AerA is a protein from the Streptomycetaceae, and the sequence used here may be just one domain of it. The site is a mostly helical surface with adjoining loops, where exposed hydrophobic side chains lie among glutamates.

The target sequence: MDNEVRHSVTRIWEDVLRLDDLAAGDNFFELGGHSLSASQVISRIRDSLQVEVSLAAFFEYPTIAELAHFVARQRALAHADGPRREKGEG

The starting binder, a 118-residue nanobody: EVQLVESGGGLVQPGRSLTLSCAASGFTFTITAMGWYRQAPGKQRELVAAIRGENALYADSVKGRFTISRDNAKNSIYLQMNSLRPEDTALYYCAARTVVGGDAPIYWGQGTQVTVSS

Predicted structure:
């Protein structure tokens, strides 16, 4: 469900950018995002959602909604063709 | 309607510098993100640097060597490329986003060739 991914991405952005109450239309650059914060977001998305996000994604999908949709799509593609990986945690 | 024109490419020796320029026209918004991508033969196009306001993003491969800057009055961005290496050889594209929280397309220039050769 895209809402779970959007919730996760929103919380990651709030933590990394030290902001609260971010909305789906908020733009990474307008919130003060830069190379270091982008790198931190990439790392957290990789760790928590198992999706590799390139730096270009912040230019191409700069809002929370756009990035979350991209991440959700990448997760869906990985589950359709790749091995299941949820067993290791639990 | 949106036009991006790159310039400043050329053939240079390793270790030398170049400055790329991109002039944008046809924008109806004064606020947008702009950036530089590059594509070497047989490789995927990759983001090199992007800028909006005072905030810039850089690919790890160019940090410390390349600097992106923007002149909003001229709707132009620049890429100062220092300490050029053969692996920087590519067609460099200017790109622009005009989106404010929506699904606008990315606009692309035609590219300017940078060749770094010994």
């Amino acid at each position: 469900m895209d809402n779970e991914v959007r919730h996760s991405v929103t919380r990651i952005w709030e933590d990394v950018l030290r902001l609260d109450d971010l909305a789906a239309g908020d733009n990474f650059f307008e919130l003060g995002g830069h190379s270091l914060s982008a790198s931190q977001v990439i790392s957290r998305i990789r760790d928590s959602l198992q999706v590799e996000v390139s730096l270009a994604a912040f230019f191409e999908y700069p809002t929370i909604a756009e990035l979350a949709h991209f991440v959700a799509r990448q997760r869906a593609l990985a589950h359709a063709d790749g091995p299941r990986r949820e067993k290791g945690e639990g | 309607e949106v036009q991006l024109v790159e310039s400043g490419g050329g053939l240079v020796q390793p270790g030398r510098s170049l400055t790329l320029s991109c002039a944008a026209s046809g924008f109806t918004f004064t606020i947008t993100a702009m950036g530089w991508y590059r594509q070497a033969p047989g490789k995927q196009r990759e983001l090199v640097a992007a800028i909006r306001g005072e905030n810039a993003l850089y690919a790890d491969s160019v940090k410390g060597r390349f600097t992106i800057s923007r002149d909003n009055a001229k709707n132009s961005i620049y890429l100062q490329m220092n300490s050029l290496r053969p692996e920087d050889t590519a067609l460099y594209y200017c790109a622009a986003r005009t989106v404010v929280g929506g699904d606008a397309p990315i606009y692309w220039g035609q590219g300017t060739q940078v060749t770094v050769s010994s």

Numbering runs sequentially along each chain and follows no antibody scheme. All structures and binding outcomes here are computed, and none has been measured.

In the starting model, the binder's Ala33, Tyr37, Ala50, Ala95, Arg97 and Ile106 gather around the target's Phe59. CDR2 lies along the target's stretch from Phe29 to Ser35, and the binder's Arg52 and Arg97 pair with the target's Glu30 and Glu66, respectively. Each trial alters the best design so far, which I call the incumbent.

Trial 1 makes I51V, N55S and R97Q, and predicted binding worsens. In the incumbent, Ile51 only grazes the target's Phe29, while Asn55 hydrogen-bonds to that residue's backbone. Arg97 lies against the target's Phe59, bonds to the backbone of Glu60 and pairs with Glu66. The variant cannot be placed reliably, so I can only infer that serine's shorter reach or glutamine's lack of charge contributes.

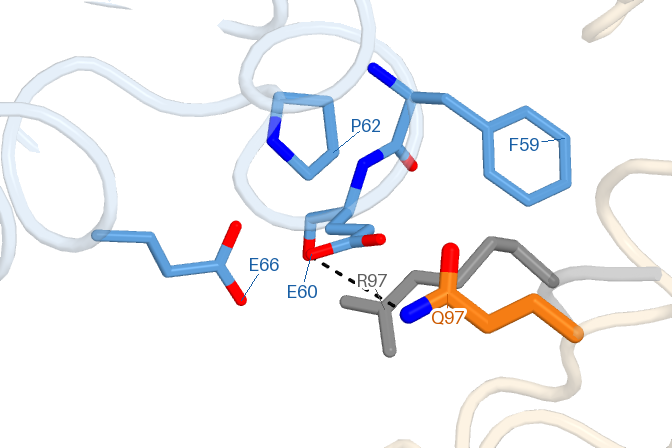
R97Q beside the target's Phe59, Glu60, Pro62 and Glu66, with the old side chain gray, the new one orange and target residues blue. The close-ups each come from a single predicted structure, whose polar contacts are dashed; only those that persist from model to model count as bonds in the text.

If the binder takes on Y58F and A95S, as in trial 2, its engagement will likely be badly impaired. The binder's Tyr58 bonds to the target's Ser35 through its backbone, which phenylalanine could also do. Ala95 in CDR3 touches the target's Phe59, and a hydroxyl there might be buried without a partner. That makes A95S my suspect, though there is no dependable model of the variant to check.

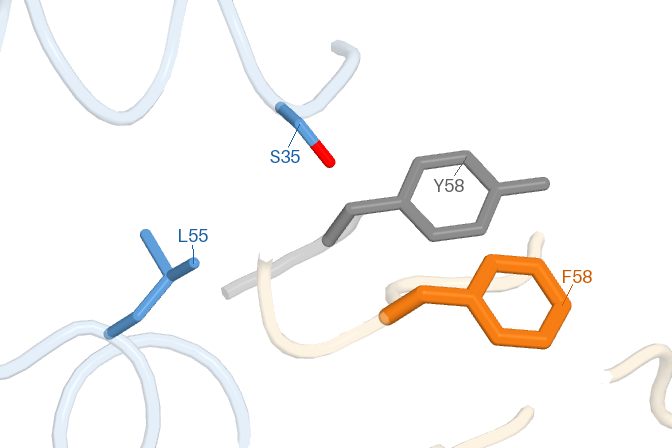
Y58F with the target's Ser35 and Leu55.

With R52S and R97E in trial 3, predicted affinity falls steeply. Both arginines form salt bridges in the incumbent, and Arg52 also rests on the target's Phe29. The variant's position is uncertain, but the changes remove positive charge facing an acidic surface and add a carboxylate that the target's Glu60 and Glu66 could repel.

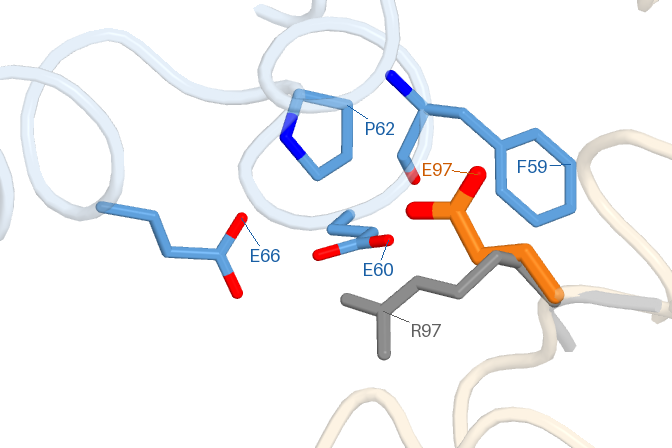
R97E laid onto the incumbent's pose, near the target's Phe59, Glu60 and Glu66.

Trial 4 combines R52K, A96I and R97V, and is predicted to bind worse than the incumbent. Lysine keeps the charge facing the target's Glu30 but lacks arginine's flat end to lay against Phe29. In CDR3, Ala96 hardly reaches the target's Phe59, and valine at 97 cannot make arginine's polar contacts. With no settled pose, I cannot divide the blame.

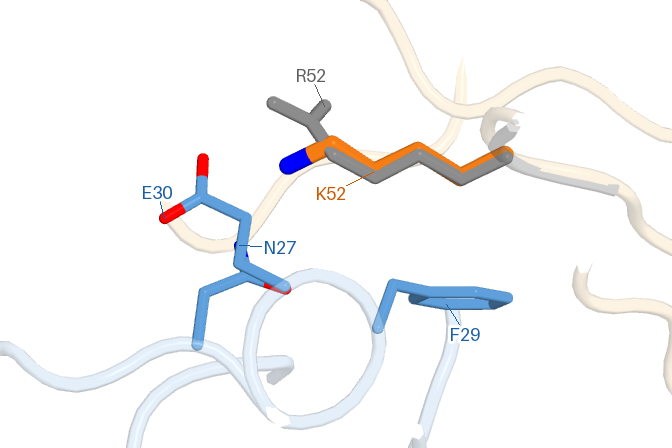
R52K superimposed on the incumbent's pose, with the target's Asn27, Phe29 and Glu30.

According to the prediction for trial 5, G102A and I106L leave the binder about as good at holding the target as before. Binder residue 102 still only brushes the target's Glu66, and Leu106 covers Phe59 and Glu60 as isoleucine does. This part of CDR3 seems to accept a similar hydrophobic shape, but with nothing gained the starting design stays.

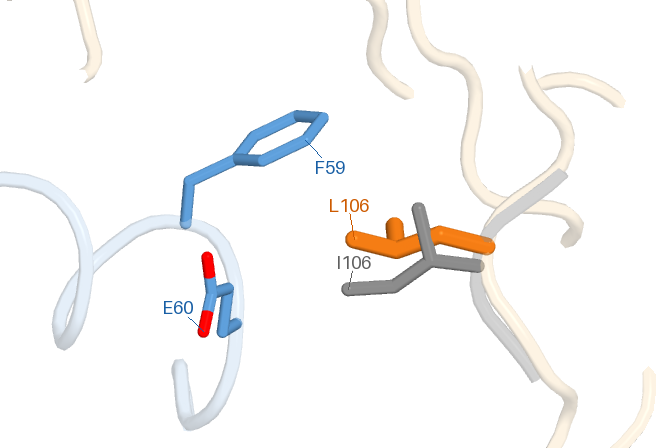
I106L against the target's Phe59 and Glu60.

The R52I, N55D and R97K variant of trial 6 is modelled as binding less tightly than the incumbent. Isoleucine cannot pair with the target's Glu30, aspartate lacks the amide that Asn55 probably offers to the target's Phe29 backbone, and lysine has fewer hydrogen-bond donors than Arg97. Any of these could matter, and the new contacts are unresolved.

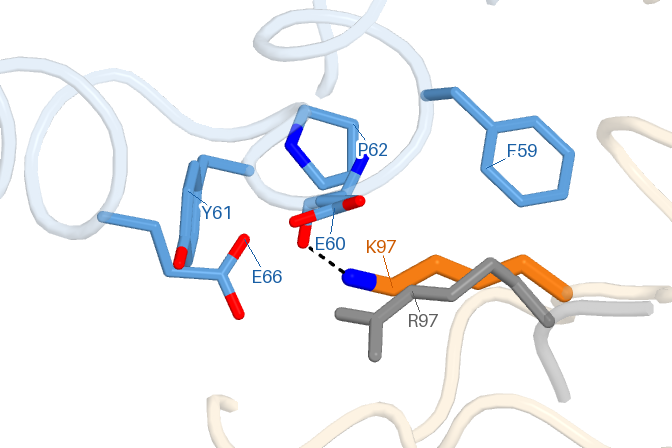
R97K among the target's Phe59, Glu60, Tyr61, Pro62 and Glu66.

Trial 7 brings R52N and I106K, and the computed verdict is much weaker binding. Asparagine gives up the salt bridge to the target's Glu30, while lysine puts a charge where Ile106 covers the target's Phe59 and Glu60. A lysine near a glutamate may look attractive, but losing nonpolar cover for the ring could outweigh that. No trustworthy pose emerges to test the idea.

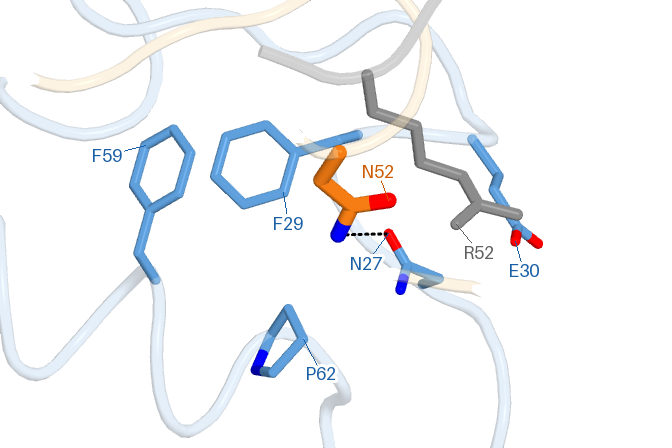
R52N with the target's Asn27, Phe29, Glu30 and Phe59.

Against the incumbent, trial 8's A50L and A96V are expected to bind far worse. Ala50 in CDR2 already meets the target's Phe59 with just a methyl group, whereas Ala96 is marginal to it. The variant finds no convincing placement, and my inference is that leucine takes up room the ring needs, although valine may also disturb the base of CDR3.

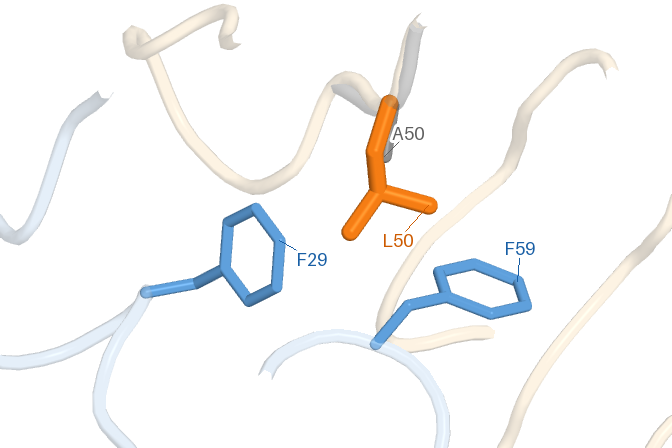
A50L overlaid on the incumbent's pose, with the target's Phe29 and Phe59.

In trial 9, A96G and I106T make the binder worse at holding the target, by the prediction. Threonine offers less hydrophobic surface than Ile106 presents to the target's Phe59 and Glu60. Ala96 has little contact to lose, but glycine could loosen the backbone leading into CDR3. Both readings rest on chemistry, since the variant's geometry is unclear.

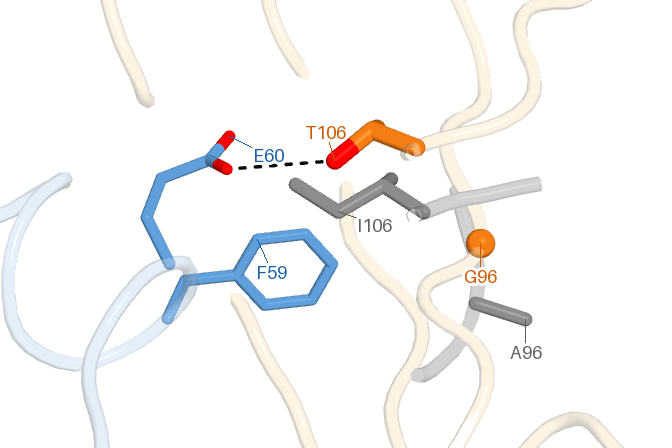
I106T and A96G beside the target's Phe59 and Glu60.

Trial 10's variant, T28I with R52H, is predicted to bind more tightly and becomes the incumbent. His52 keeps the packing against the target's Phe29 and Glu30 without the salt bridge, so that ion pair is dispensable here. A compact, flat imidazole may suit a spot shared by an aromatic ring and a carboxylate. Residue 28 in CDR1 has no consistent target contact before or after, which points toward histidine, but neither change is tested alone.

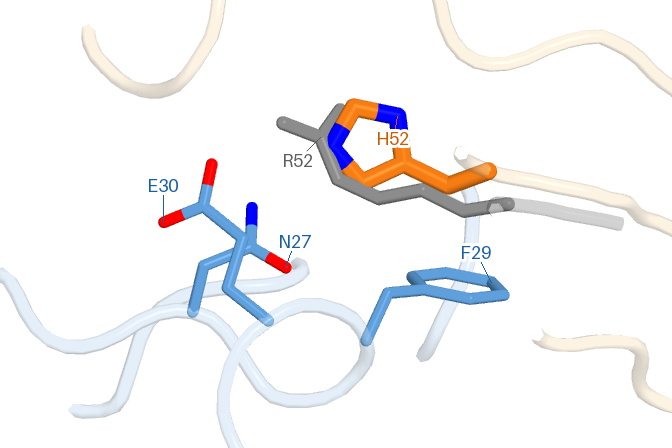
R52H with the target's Asn27, Phe29 and Glu30.

Trial 11 introduces A33I, A56G and L57Y, and modelled binding deteriorates sharply. The incumbent's Ala33 sits against the target's Phe59, and its Leu57 fits among the target's Phe29, His34 and Leu55. Enlarging both may crowd the interface, while glycine at the lightly engaged position 56 may slacken CDR2. The complex is too uncertain to distinguish these effects.

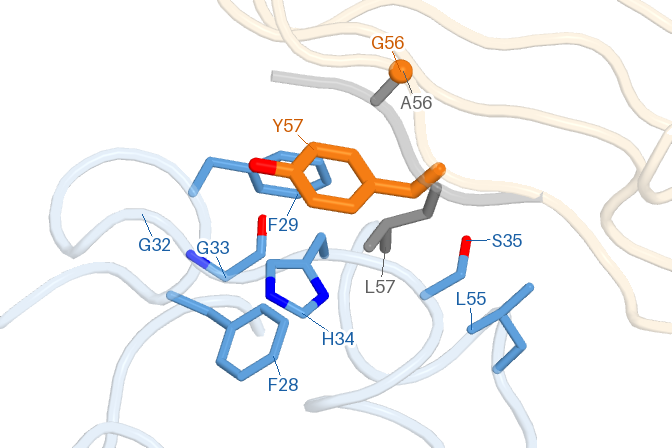
L57Y and A56G laid onto the incumbent's pose, with the target's Phe29, His34, Ser35 and Leu55.

Given G35M, R97I and G102N in trial 12, the binder will likely engage far more weakly. Its Gly35 just reaches the target's Phe59, so methionine may have nowhere to go. Isoleucine cannot reproduce Arg97's bonds to the target's Glu60 and Glu66, and replacing Gly102 could upset the backbone hydrogen bond it now makes to Glu66. None of this can be confirmed from a reliable pose.

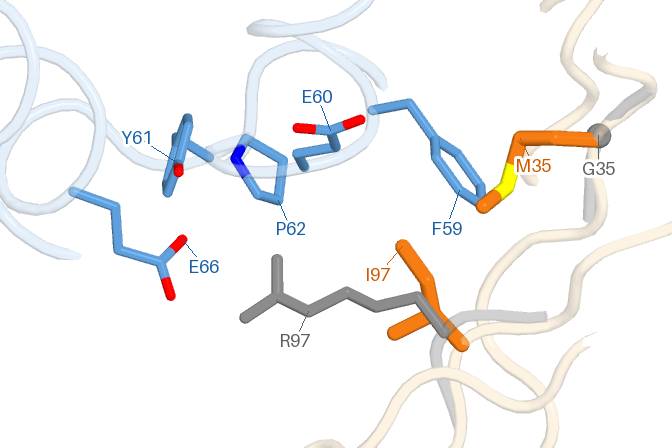
R97I and G35M on the incumbent's pose, near the target's Phe59, Glu60 and Glu66.

As a result of A33S and R97S in trial 13, computed affinity increases, and both changes are carried forward. Each serine still touches the target's Phe59, but residue 97 loses its bond to the Glu60 backbone and its salt bridge with Glu66. The binder's Ala50 also loses contact with the target's Phe29. These contacts do not explain the gain, though the result shows that this design can do without Arg97.

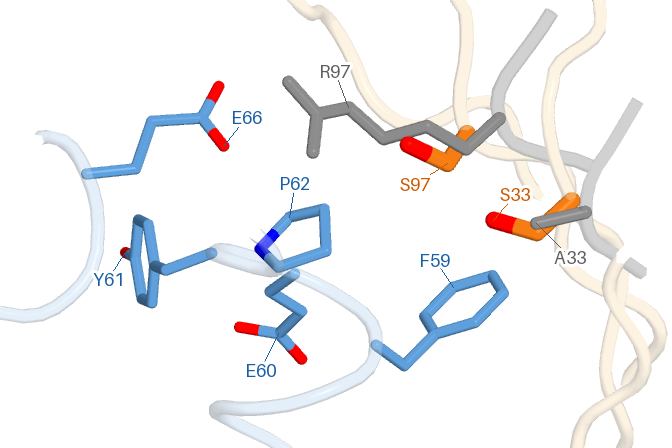
R97S and A33S with the target's Phe59, Glu60, Pro62 and Glu66.

Trial 14, with S33A and A56K, is predicted to bind far worse than the new incumbent. Ser33 rests on the target's Phe59, and the binder's Ala56 only skims the target's His34. The variant has no well-defined pose. Alanine at 33 serves in earlier designs alongside Arg97, so perhaps the hydroxyl matters when residue 97 is small, or perhaps lysine is unwelcome in this particular background.

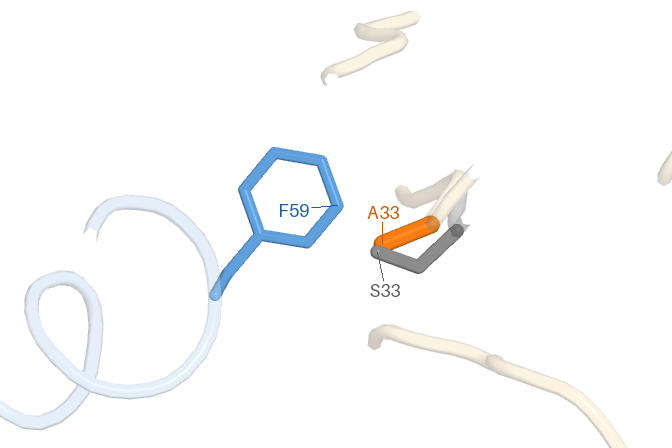
S33A superimposed on the incumbent's pose, beside the target's Phe59.

The prediction for trial 15 is that F29E, A56K and S97R make the binder better at holding the target, and this becomes the incumbent. Where Ser97 touches only the target's Phe59, arginine also reaches Pro62 and regains the salt bridge with Glu66. Lys56 makes only glancing contact with the target's His34 and Ser35, and the binder's own residue 29 has no stable contact in either form. Arginine is the visible candidate for the gain, though it is not isolated. Evidently A56K, shared with the previous trial, is tolerable in some company.

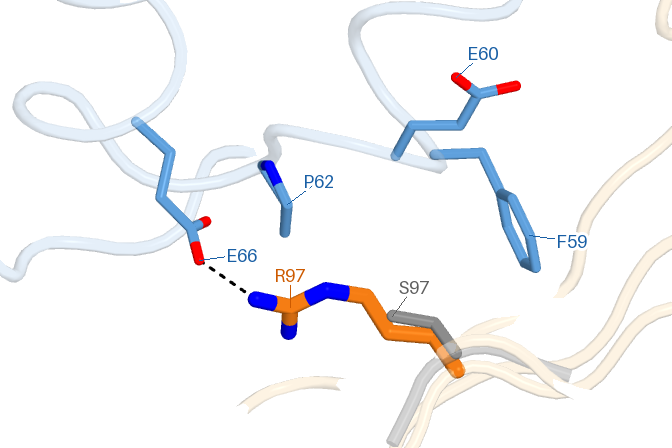
S97R among the target's Phe59, Glu60, Pro62 and Glu66.

The G35T and A50V variant in trial 16 is expected to bind much less tightly. Both binder positions border the target's Phe59, Gly35 lightly and Ala50 directly, and both receive branched side chains. No clear docking results, but as in trial 8, I suspect that added bulk fills the hollow that receives the ring.

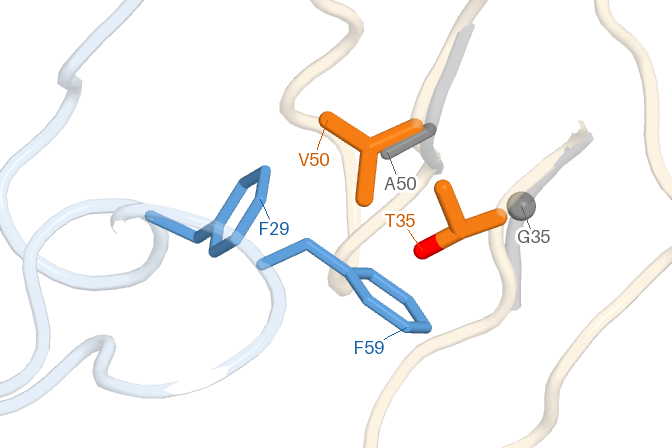
A50V and G35T overlaid on the incumbent's pose, with the target's Phe29 and Phe59.

Trial 17 makes A95G and R97K, and predicted binding worsens greatly. Here the new contacts can be read. Lys97 keeps the packing on the target's Phe59 and Pro62 and the salt bridge with Glu66, and even adds a hydrogen bond to the Glu60 backbone. Gly95, however, nearly loses the contact that alanine makes with Phe59. The missing methyl, perhaps with extra backbone freedom, is the likelier cause, although lysine cannot be cleared.

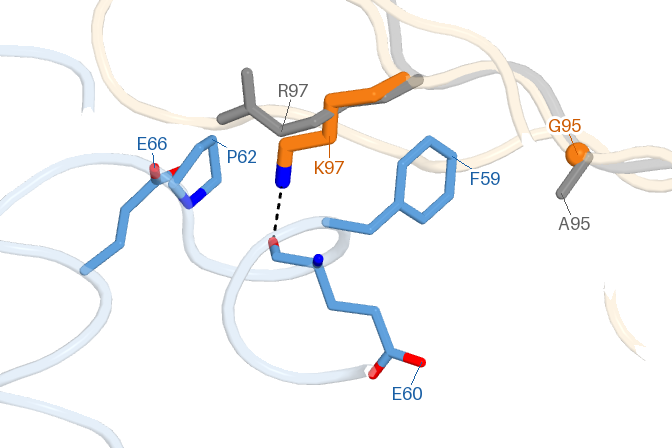
R97K and A95G with the target's Phe59, Glu60, Pro62 and Glu66.

If the binder takes on A50V and H52Y, as in trial 18, engagement will likely suffer severely. In this incumbent, His52 lies against the target's Phe29 and Glu30 and also hydrogen-bonds to the glutamate. Tyrosine is flat too, but may be too long to keep that arrangement. The variant cannot be positioned with confidence, and valine beside the target's Phe59, shared with trial 16, might account for the loss by itself.

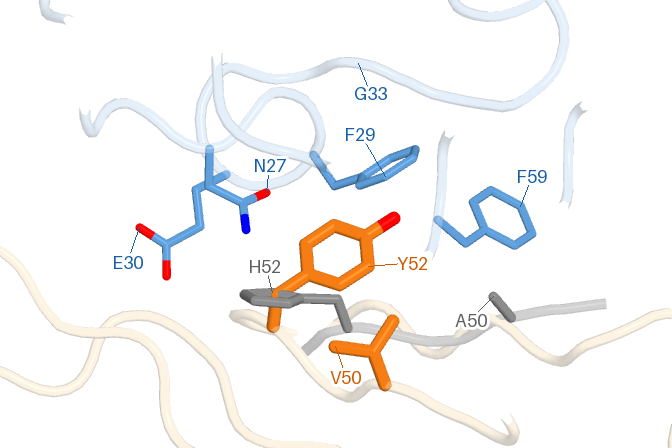
H52Y and A50V near the target's Asn27, Phe29, Glu30 and Phe59.

With M34Y and H52K in trial 19, modelled affinity drops a long way. Lysine could in principle pair with the target's Glu30, but it replaces a compact, hydrogen-bonded ring with a flexible chain. The binder's Met34 scarcely meets the target's Phe59 and in nanobodies usually points into the core, so tyrosine might distort the support for CDR1. Without a credible pose, both remain conjecture.

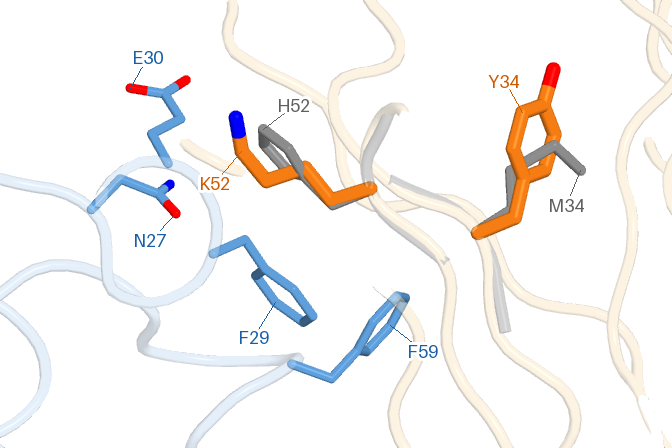
H52K and M34Y laid onto the incumbent's pose, with the target's Phe29, Glu30 and Phe59.

The best design overall is the one from trial 15, which has a confidently modelled interface and is predicted to bind far better than the start. It carries T28I, F29E, A33S, R52H and A56K, with residue 97 back at its original arginine.

Its sequence: EVQLVESGGGLVQPGRSLTLSCAASGFIETITSMGWYRQAPGKQRELVAAIHGENKLYADSVKGRFTISRDNAKNSIYLQMNSLRPEDTALYYCAARTVVGGDAPIYWGQGTQVTVSS

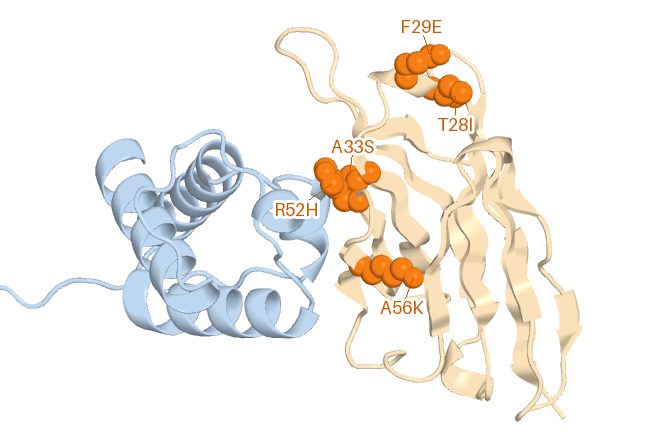
The final complex, with the target pale blue, the binder pale orange and the side chains that differ from the start as orange spheres.

What the predictions favor most is a close-fitting hollow for the target's Phe59. The binder lines it with small residues, Ser33, Gly35, Ala50 and Ala95, and completes it with the larger Tyr37, Leu47 and Ile106, with Tyr37 also hydrogen-bonding to the target's Glu60. Position 106 appears to want an aliphatic side chain, either isoleucine or leucine. At 97, the best design uses arginine to span the target's Phe59, Pro62 and Glu66, though serine is workable alongside Ser33.

Around the target's Phe29 and Glu30, the models favor a CDR2 with compact, hydrogen-bonding histidine at 52, an amide at 55 to meet the target backbone, and leucine at 57, while the backbone of Tyr58 holds the target's Ser35. Because every trial bundles changes, the warnings for single positions are inferences. The predictions argue against bulk at binder positions 33, 35 and 50, against removing Ala95's methyl or making it polar, against polar residues at 106, and against an acid at 97. They give little reason to pursue salt bridges at the expense of the fit around the target's Phe59 and Phe29.